Engineer: How does a nanobody grip a largely helical surface where acidic and basic side chains crowd around a few hydrophobic ones? That is the problem posed by this DUF6966 domain-containing protein from Pseudomonadota.

The target sequence is: MTELQQIQALLSRMADLLELAAQTDWASALERHREDLAATPELTKARILAMYGGMGSLNDLVLYKDHQPLPRENNEFDELRVRLYELCRAS

The starting nanobody is: QLQLVESGGGLVQAGGSMRLSCAASGFENIKLMGWHRQAPGKQRELVAKILFDSPTYDDSVKGRFTISRDNTKNTVYLQMNSLKVEDTAVYYCAALVYSGSKTPYYWGQGTQVTVSS

Predicted complex (target, then binder):
């Protein structure tokens, strides 16, 4: 699997978890980056990295459903966030 | 090998304070350290975590608990103030590392915190 294919797979899985937690705007943002990645890889990686900062960023998200945190999904989302960051940062 | 060792737990009266520590040994590239807790008959739940130096708290402890990390010692701390009986649980240290294509999550053995009224 190529680096770009790995990034796309991470974005797709993260979007699924965000949809499960009713974070539709975040899920849509990740899907747009997944769609853009092949055509403009360096620009898209830079835009992905920009989501990791400050209050209200991708880095701050906790996944809830019906007002309850989703423990397993949050642990998985942590793993995916770290992998996505490291793949986009490495060039 | 890789170890997370919690310390600082014990018995405390409601309204009191307690500080937990977790030392990580043998780990490289720790990207997240945090605390989860499990009360009897309940699922293990997030208490607080630091991911890329950004702390996040469960709503139930916000304003009462403070997480901090000393990267030079690979140690995470949880300062617990205004403790309630509902905070009674086993507290587990967690660490998430980056190892190329892997990001394994590791857990400590846990330390008991008991809050008496």
């Amino acid at each position: 699997m190529t680096e770009l294919q790995q990034i796309q797979a991470l974005l797709s899985r993260m979007a699924d978890l965000l949809e499960l937690a009713a974070q539709t705007d975040w899920a849509s943002a990740l899907e747009r980056h997944r769609e853009d990645l092949a055509a403009t890889p360096e620009l898209t990686k830079a835009r992905i990295l920009a989501m990791y900062g400050g209050m209200g960023s991708l880095n701050d998200l906790v996944l809830y459903k019906d007002h309850q945190p989703l423990p397993r999904e949050n642990n998985e989302f942590d793993e995916l966030r770290v992998r996505l960051y490291e793949l986009c940062r490495a060039s | 090998q890789l170890q997370l060792v919690e310390s600082g737990g014990g018995l405390v009266q409601a309204g009191g304070s307690m500080r937990l520590s977790c030392a990580a040994s043998g780990f490289e590239n720790i990207k997240l350290m945090g605390w989860h807790r499990q009360a009897p008959g309940k699922q293990r739940e997030l208490v607080a975590k630091i991911l890329f130096d950004s702390p996040t708290y469960d709503d139930s402890v916000k304003g009462r608990f403070t997480i901090s990390r000393d990267n030079t010692k690979n140690t995470v701390y949880l300062q617990m103030n205004s403790l309630k009986v509902e905070d009674t649980a086993v507290y587990y240290c967690a660490a998430l590392v980056y190892s190329g294509s892997k990001t394994p999550y590791y857990w400590g053995q846990g330390t008991q915190v008991t809050v008496s009224s």

Analyst: It has to cover nonpolar surface without stranding charges away from water. Every structure and binding outcome here is computed, not measured. Numbering runs sequentially along each chain, without an antibody scheme. Each candidate is compared with the template, the best design so far.

Engineer: What does L96N do in the binder's CDR3?

Analyst: It is predicted to bind far worse. Leu96 rests against the target's Asp78, Glu79 and Val82, while the asparagine candidate has no reliable placement. A polar amide probably substitutes poorly for that nonpolar packing.

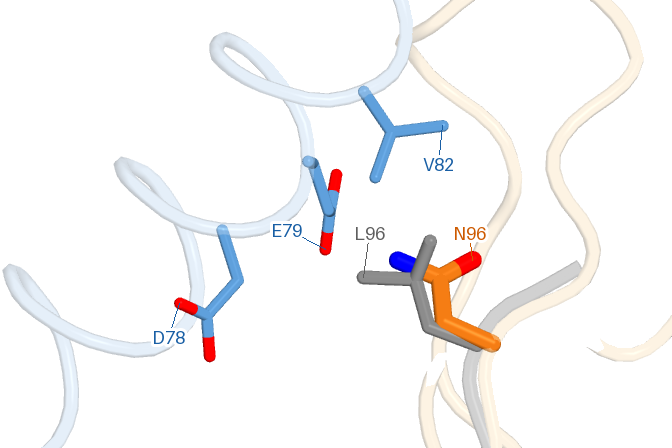
L96N is overlaid on the template's pose, with the old side chain gray, the new one orange, and target Asp78, Glu79 and Val82 blue. Only one of the repeated predictions is pictured each time, with dashes for its possible hydrogen bonds; the text follows the consensus of the predictions, so the two can differ.

Engineer: And a positive charge there, L96K?

Analyst: That swap is predicted to destabilize the complex greatly, leaving its arrangement uncertain. Despite the neighboring target acids, this position seems to need leucine's branched hydrocarbon more than a countercharge.

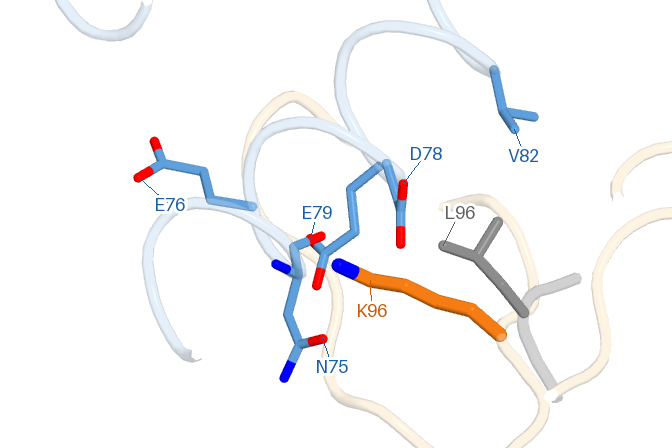
L96K is overlaid on the template's pose near target Asp78, Glu79 and Val82.

Engineer: What about L32F, in CDR1?

Analyst: Much worse binding is predicted. Leu32 lies against target Asp78, and no dependable pose emerges with phenylalanine. The rigid ring may be too bulky for the space.

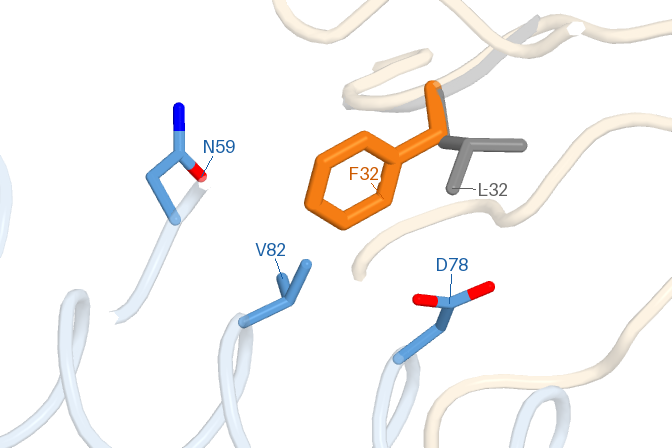
L32F is superimposed on the template's pose beside target Asn59, Asp78 and Val82.

Engineer: How does T56P fare in CDR2?

Analyst: It is predicted to destabilize the complex severely. Thr56 only grazes target Asn59, Asp60 and Val62, so lost contacts explain little. The proline candidate cannot be placed reliably, perhaps because its ring distorts the binder's backbone.

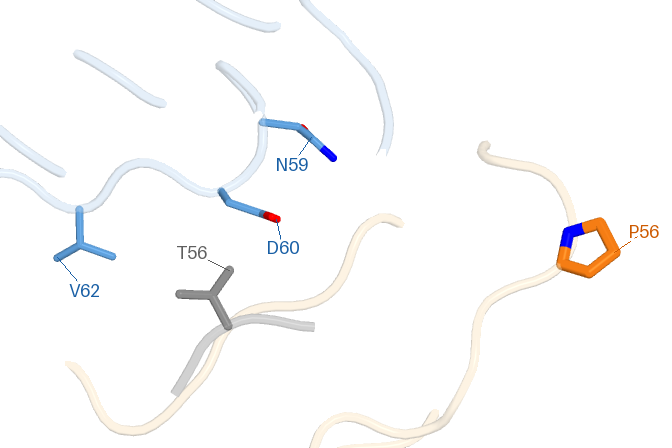
T56P is laid onto the template's pose by target Asn59, Asp60 and Val62.

Engineer: What happens with T103R, in CDR3?

Analyst: This candidate is predicted to bind worse. Thr103 nestles among target Glu79, Val82 and Arg83 and hydrogen-bonds to the Glu79 backbone. Arginine yields no trustworthy pose and may be too long to fit there.

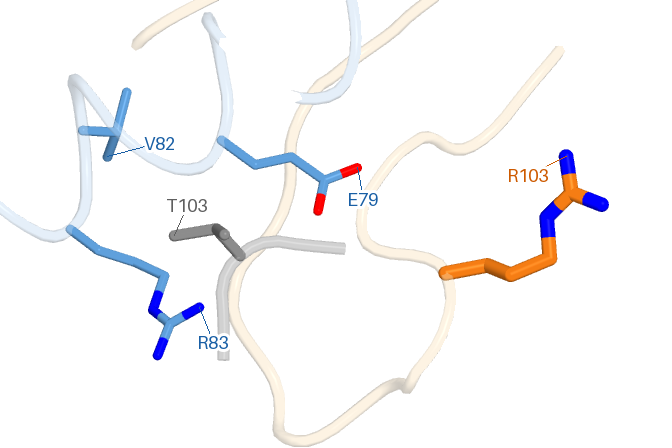
T103R is overlaid on the template's pose with target Glu79, Val82 and Arg83.

Engineer: And K49N, in CDR2?

Analyst: The prediction is far worse binding. Lys49 forms a salt bridge with target Asp78, though it also sits near the like-charged target Arg81. With short, neutral asparagine the placement is uncertain, suggesting that the bridge outweighs the repulsion.

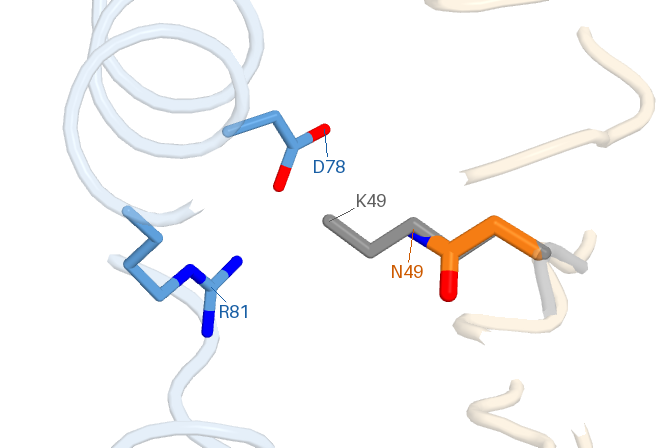
K49N is superimposed on the template's pose beside target Asp78 and Arg81.

Engineer: What about L51Y in the same loop?

Analyst: It is predicted to destabilize the complex strongly. Leu51 fits against target Asn59 and Arg81, whereas tyrosine gives no convincing arrangement. Its larger ring might crowd the target's helices.

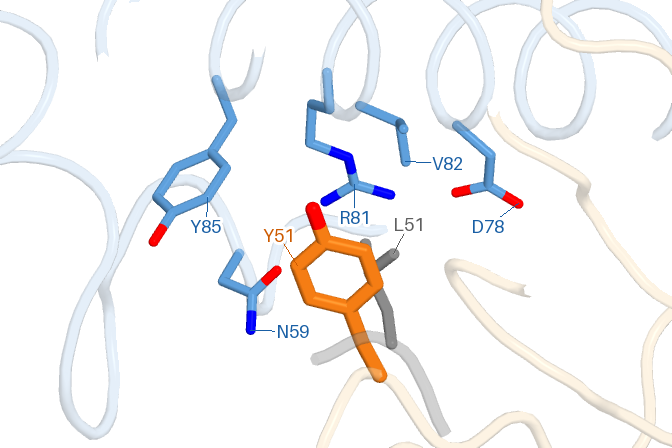
L51Y is laid onto the template's pose near target Asn59, Arg81 and Tyr85.

Engineer: How does Y105W compare, in CDR3?

Analyst: It is predicted to bind better and becomes the template. Both rings cover target Asn75, Asp78 and Glu79, but tyrosine hydrogen-bonds to Asp78 and tryptophan to Glu79. The broader indole plausibly packs more fully while still offering a donor to an acidic partner.

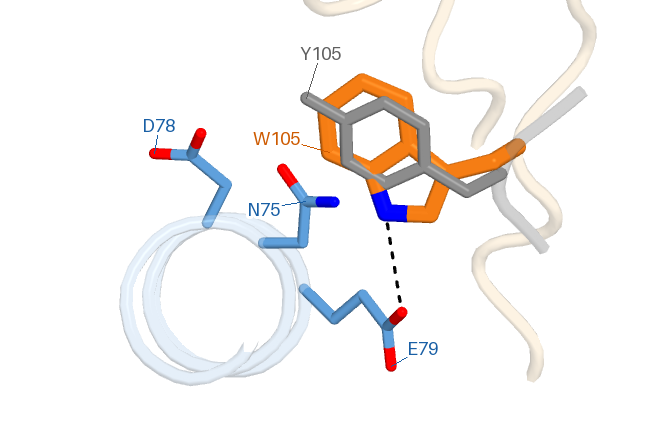
Y105W is shown with target Asn75, Asp78 and Glu79.

Engineer: What does V97I do in that loop?

Analyst: The swap is predicted to stabilize the complex and is carried forward. Neither Val97 nor Ile97 keeps steady contact with the target, so contacts do not explain the gain. The extra carbon may help support the loop's shape.

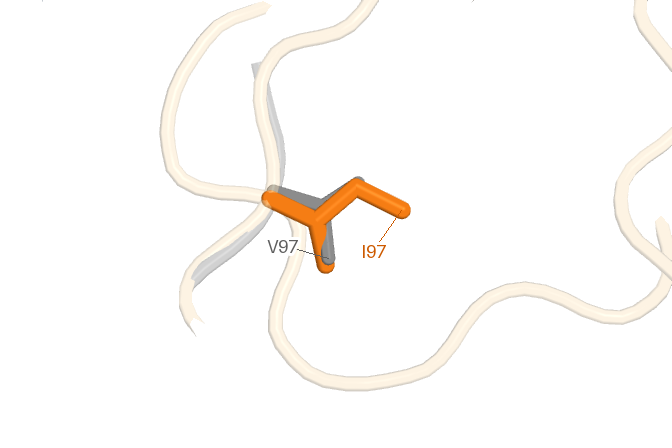
V97I is shown with no target residue close enough to draw.

Engineer: And T103Y?

Analyst: That candidate is predicted to bind much worse. In this template, Thr103 sits against target Glu79, Val82 and Arg83, now hydrogen-bonding to Arg83. Tyrosine leaves the pose in doubt, consistent with limited room for a large side chain.

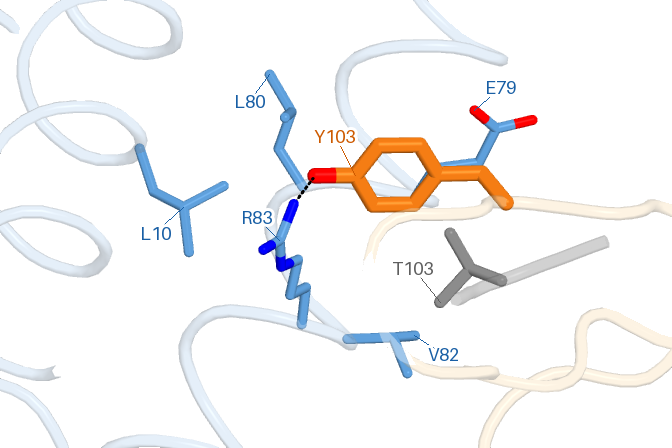
T103Y is shown near target Glu79, Val82 and Arg83.

Engineer: What about S101G, also in CDR3?

Analyst: Better binding is predicted, so Gly101 joins the template. Serine and glycine both merely brush target Arg83, which leaves the benefit unexplained by contacts. Glycine may let the loop turn with less strain.

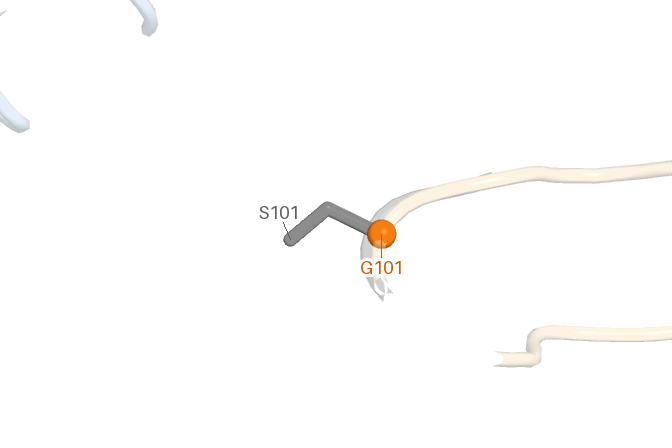
S101G is shown without target residues, none being near enough to draw.

Engineer: How does L32I fare?

Analyst: It is predicted to bind about equally well, and the template keeps leucine. Ile32 retains the contact with target Asp78 and adds target Val82. Elsewhere, binder Glu45 meets target Pro69 and Pro71, and binder Leu51 meets target Asn59. These additions bring no clear advantage, but a similarly sized aliphatic residue appears acceptable.

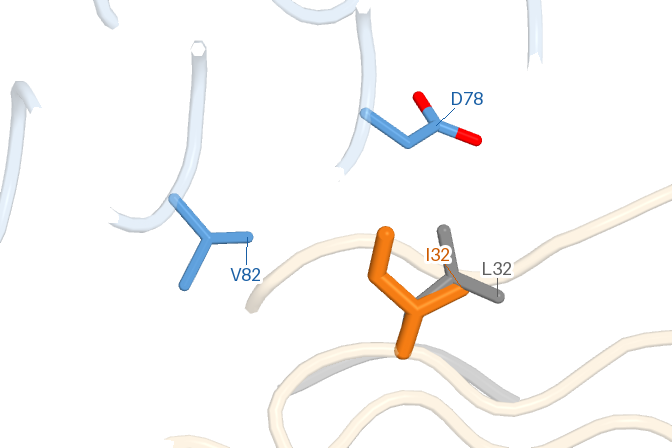
L32I is shown beside target Asp78 and Val82.

Engineer: What follows from W105N?

Analyst: It is predicted to destabilize the complex greatly. Trp105 spreads over target Asn75, Asp78 and Glu79, while the asparagine candidate lacks a reliable pose. An amide can still donate hydrogen bonds, so the missing aromatic surface is the likelier cause.

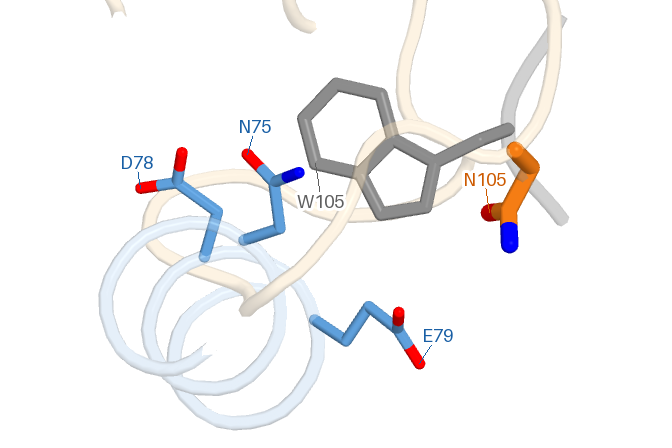
W105N is overlaid on the template's pose with target Asn75, Asp78 and Glu79.

Engineer: And G101D?

Analyst: Far worse binding is predicted. Where Gly101 only skims target Arg83, Asp101 makes a backbone hydrogen bond to it, and binder Leu96 gains packing against target Val82. Those contacts do not account for the loss. Loop strain or the cost of taking a charge out of water might.

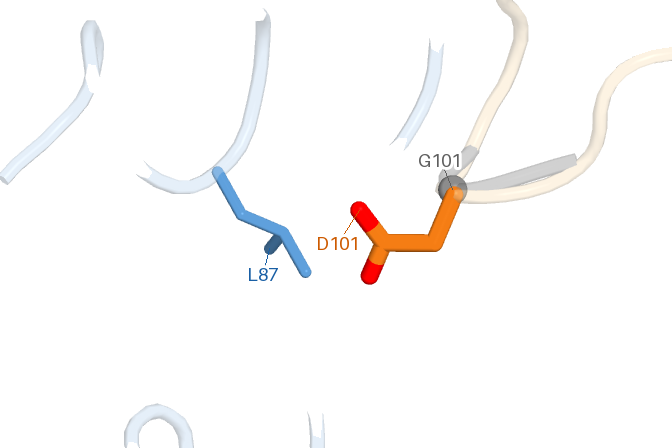
G101D is shown with target Leu87.

Engineer: What does L32G do?

Analyst: This swap is predicted to destabilize the complex severely. Glycine has no side chain to replace leucine's contact with target Asp78, and the binder's placement becomes uncertain. Together with the phenylalanine and isoleucine candidates, this suggests a space suited to a medium-sized hydrocarbon.

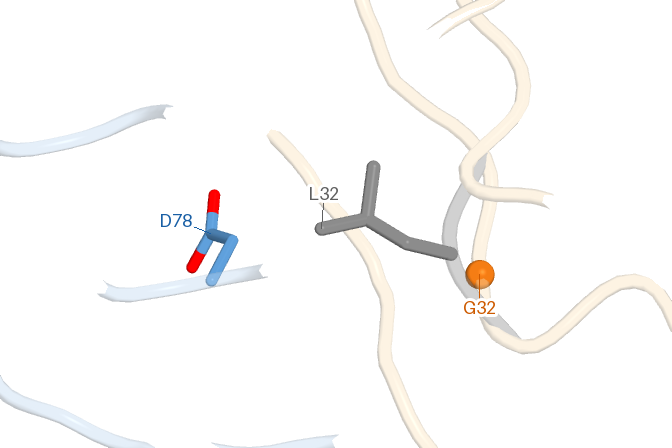
L32G is laid onto the template's pose beside target Asp78.

Engineer: How does T103R behave on the current template?

Analyst: Here it is predicted to bind far worse. Threonine's packing and its hydrogen bond to target Arg83 give way to an unresolved arrangement. Besides its length, arginine may suffer from repulsion by that same target residue.

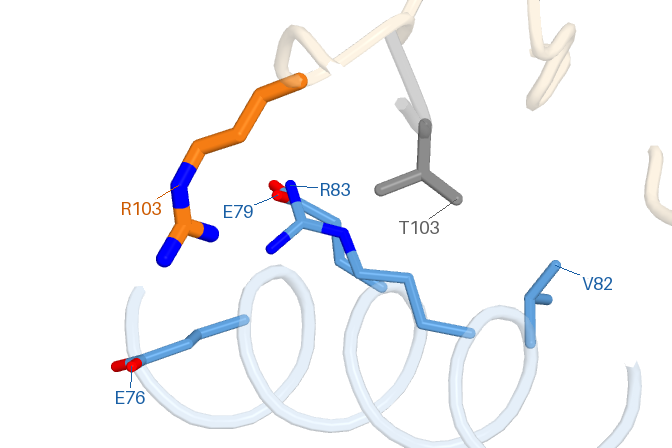
T103R is superimposed on the template's pose near target Glu76, Glu79, Val82 and Arg83.

Engineer: What about returning to tyrosine with W105Y?

Analyst: The reversal is predicted to bind worse. Tyr105 covers the same target residues, its hydrogen bond shifts from target Glu79 back to Asp78, and binder Leu96 gains contact with target Val82. Tryptophan's advantage thus holds in both backgrounds, though ring size and hydrogen-bond partner cannot be separated as causes.

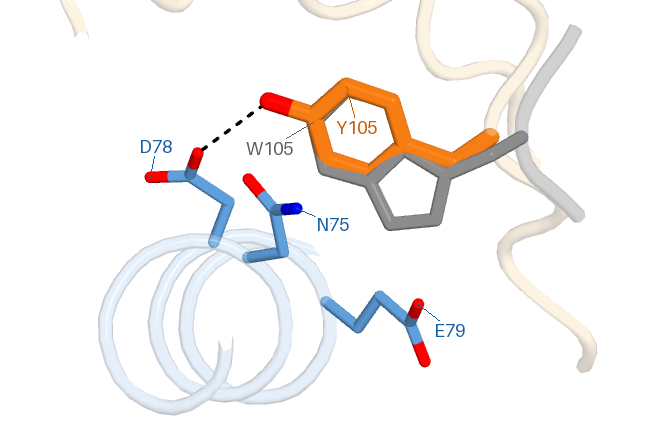
W105Y is shown against target Asn75, Asp78 and Glu79.

Engineer: And K31I, in CDR1?

Analyst: It is predicted to destabilize the complex strongly. Lys31 leans on target Val82 and forms a salt bridge with target Glu86, despite the target's nearby Arg89. With isoleucine the binder adopts a different pose, in which Ile31 touches target Ala9. The charge pair probably helps set the orientation.

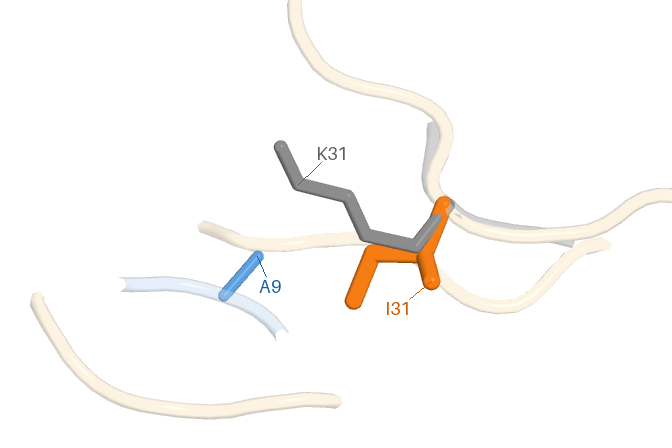
K31I is shown by target Ala9, with the old binder laid onto the new pose.

Engineer: What does T103Y do with Gly101 present?

Analyst: Much worse binding is again predicted. Thr103 fits among target Glu79, Val82 and Arg83, but tyrosine gives no dependable placement. The nearby glycine apparently does not make room for the ring.

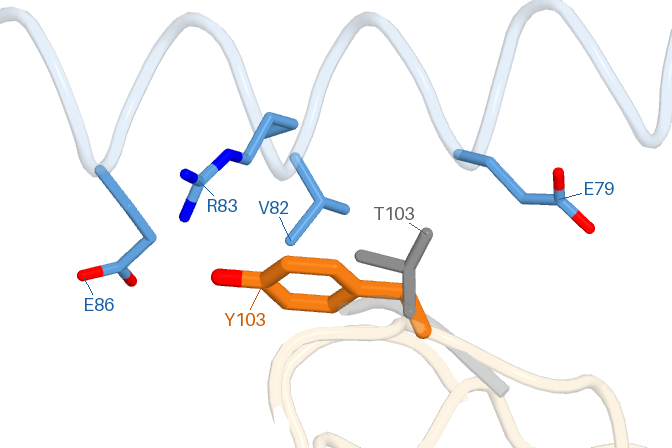
T103Y is shown with target Glu79, Val82, Arg83 and Glu86.

Engineer: Which candidate ranks highest overall?

Analyst: The one carrying V97I+S101G+Y105W, which is predicted to bind far better than the starting nanobody and has a confidently modelled interface.

Its sequence is: QLQLVESGGGLVQAGGSMRLSCAASGFENIKLMGWHRQAPGKQRELVAKILFDSPTYDDSVKGRFTISRDNTKNTVYLQMNSLKVEDTAVYYCAALIYSGGKTPWYWGQGTQVTVSS

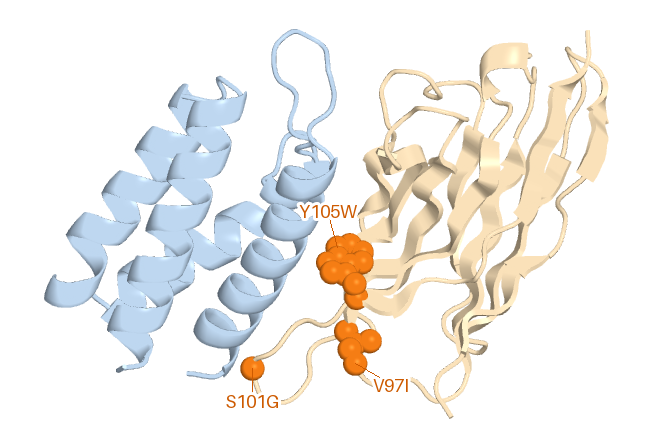
The whole complex shows the target in pale blue, the binder in pale orange, and V97I+S101G+Y105W as orange spheres.

Engineer: So what does this target want from a binder?

Analyst: The predictions favor close nonpolar packing along the target helix from Asn75 to Glu86, with binder Lys31 and Lys49 pairing with target Glu86 and Asp78, respectively. On the binder, they favor leucine at 51 and 96, leucine or isoleucine at 32, compact threonine at 103 and tryptophan at 105. Ile97 and Gly101 help too, possibly through loop shape.

Other modelled contacts go untested by swaps. Binder Phe52 lies against target Tyr52, Val82 and Tyr85, and binder Tyr98 against target Val82, Arg83 and Glu86. At a target loop, binder Leu46 meets Val62, while binder Asp58 and Asp59 hydrogen-bond to Tyr64.

The predictions disfavor giving up either of those lysines, placing bulky residues at binder positions 32, 51 or 103, or shrinking 32 or 105. They also argue against polar residues at 96, aspartate at 101, and proline at 56, where threonine hydrogen-bonds to the backbone of target Asn59 in the top-ranked candidate.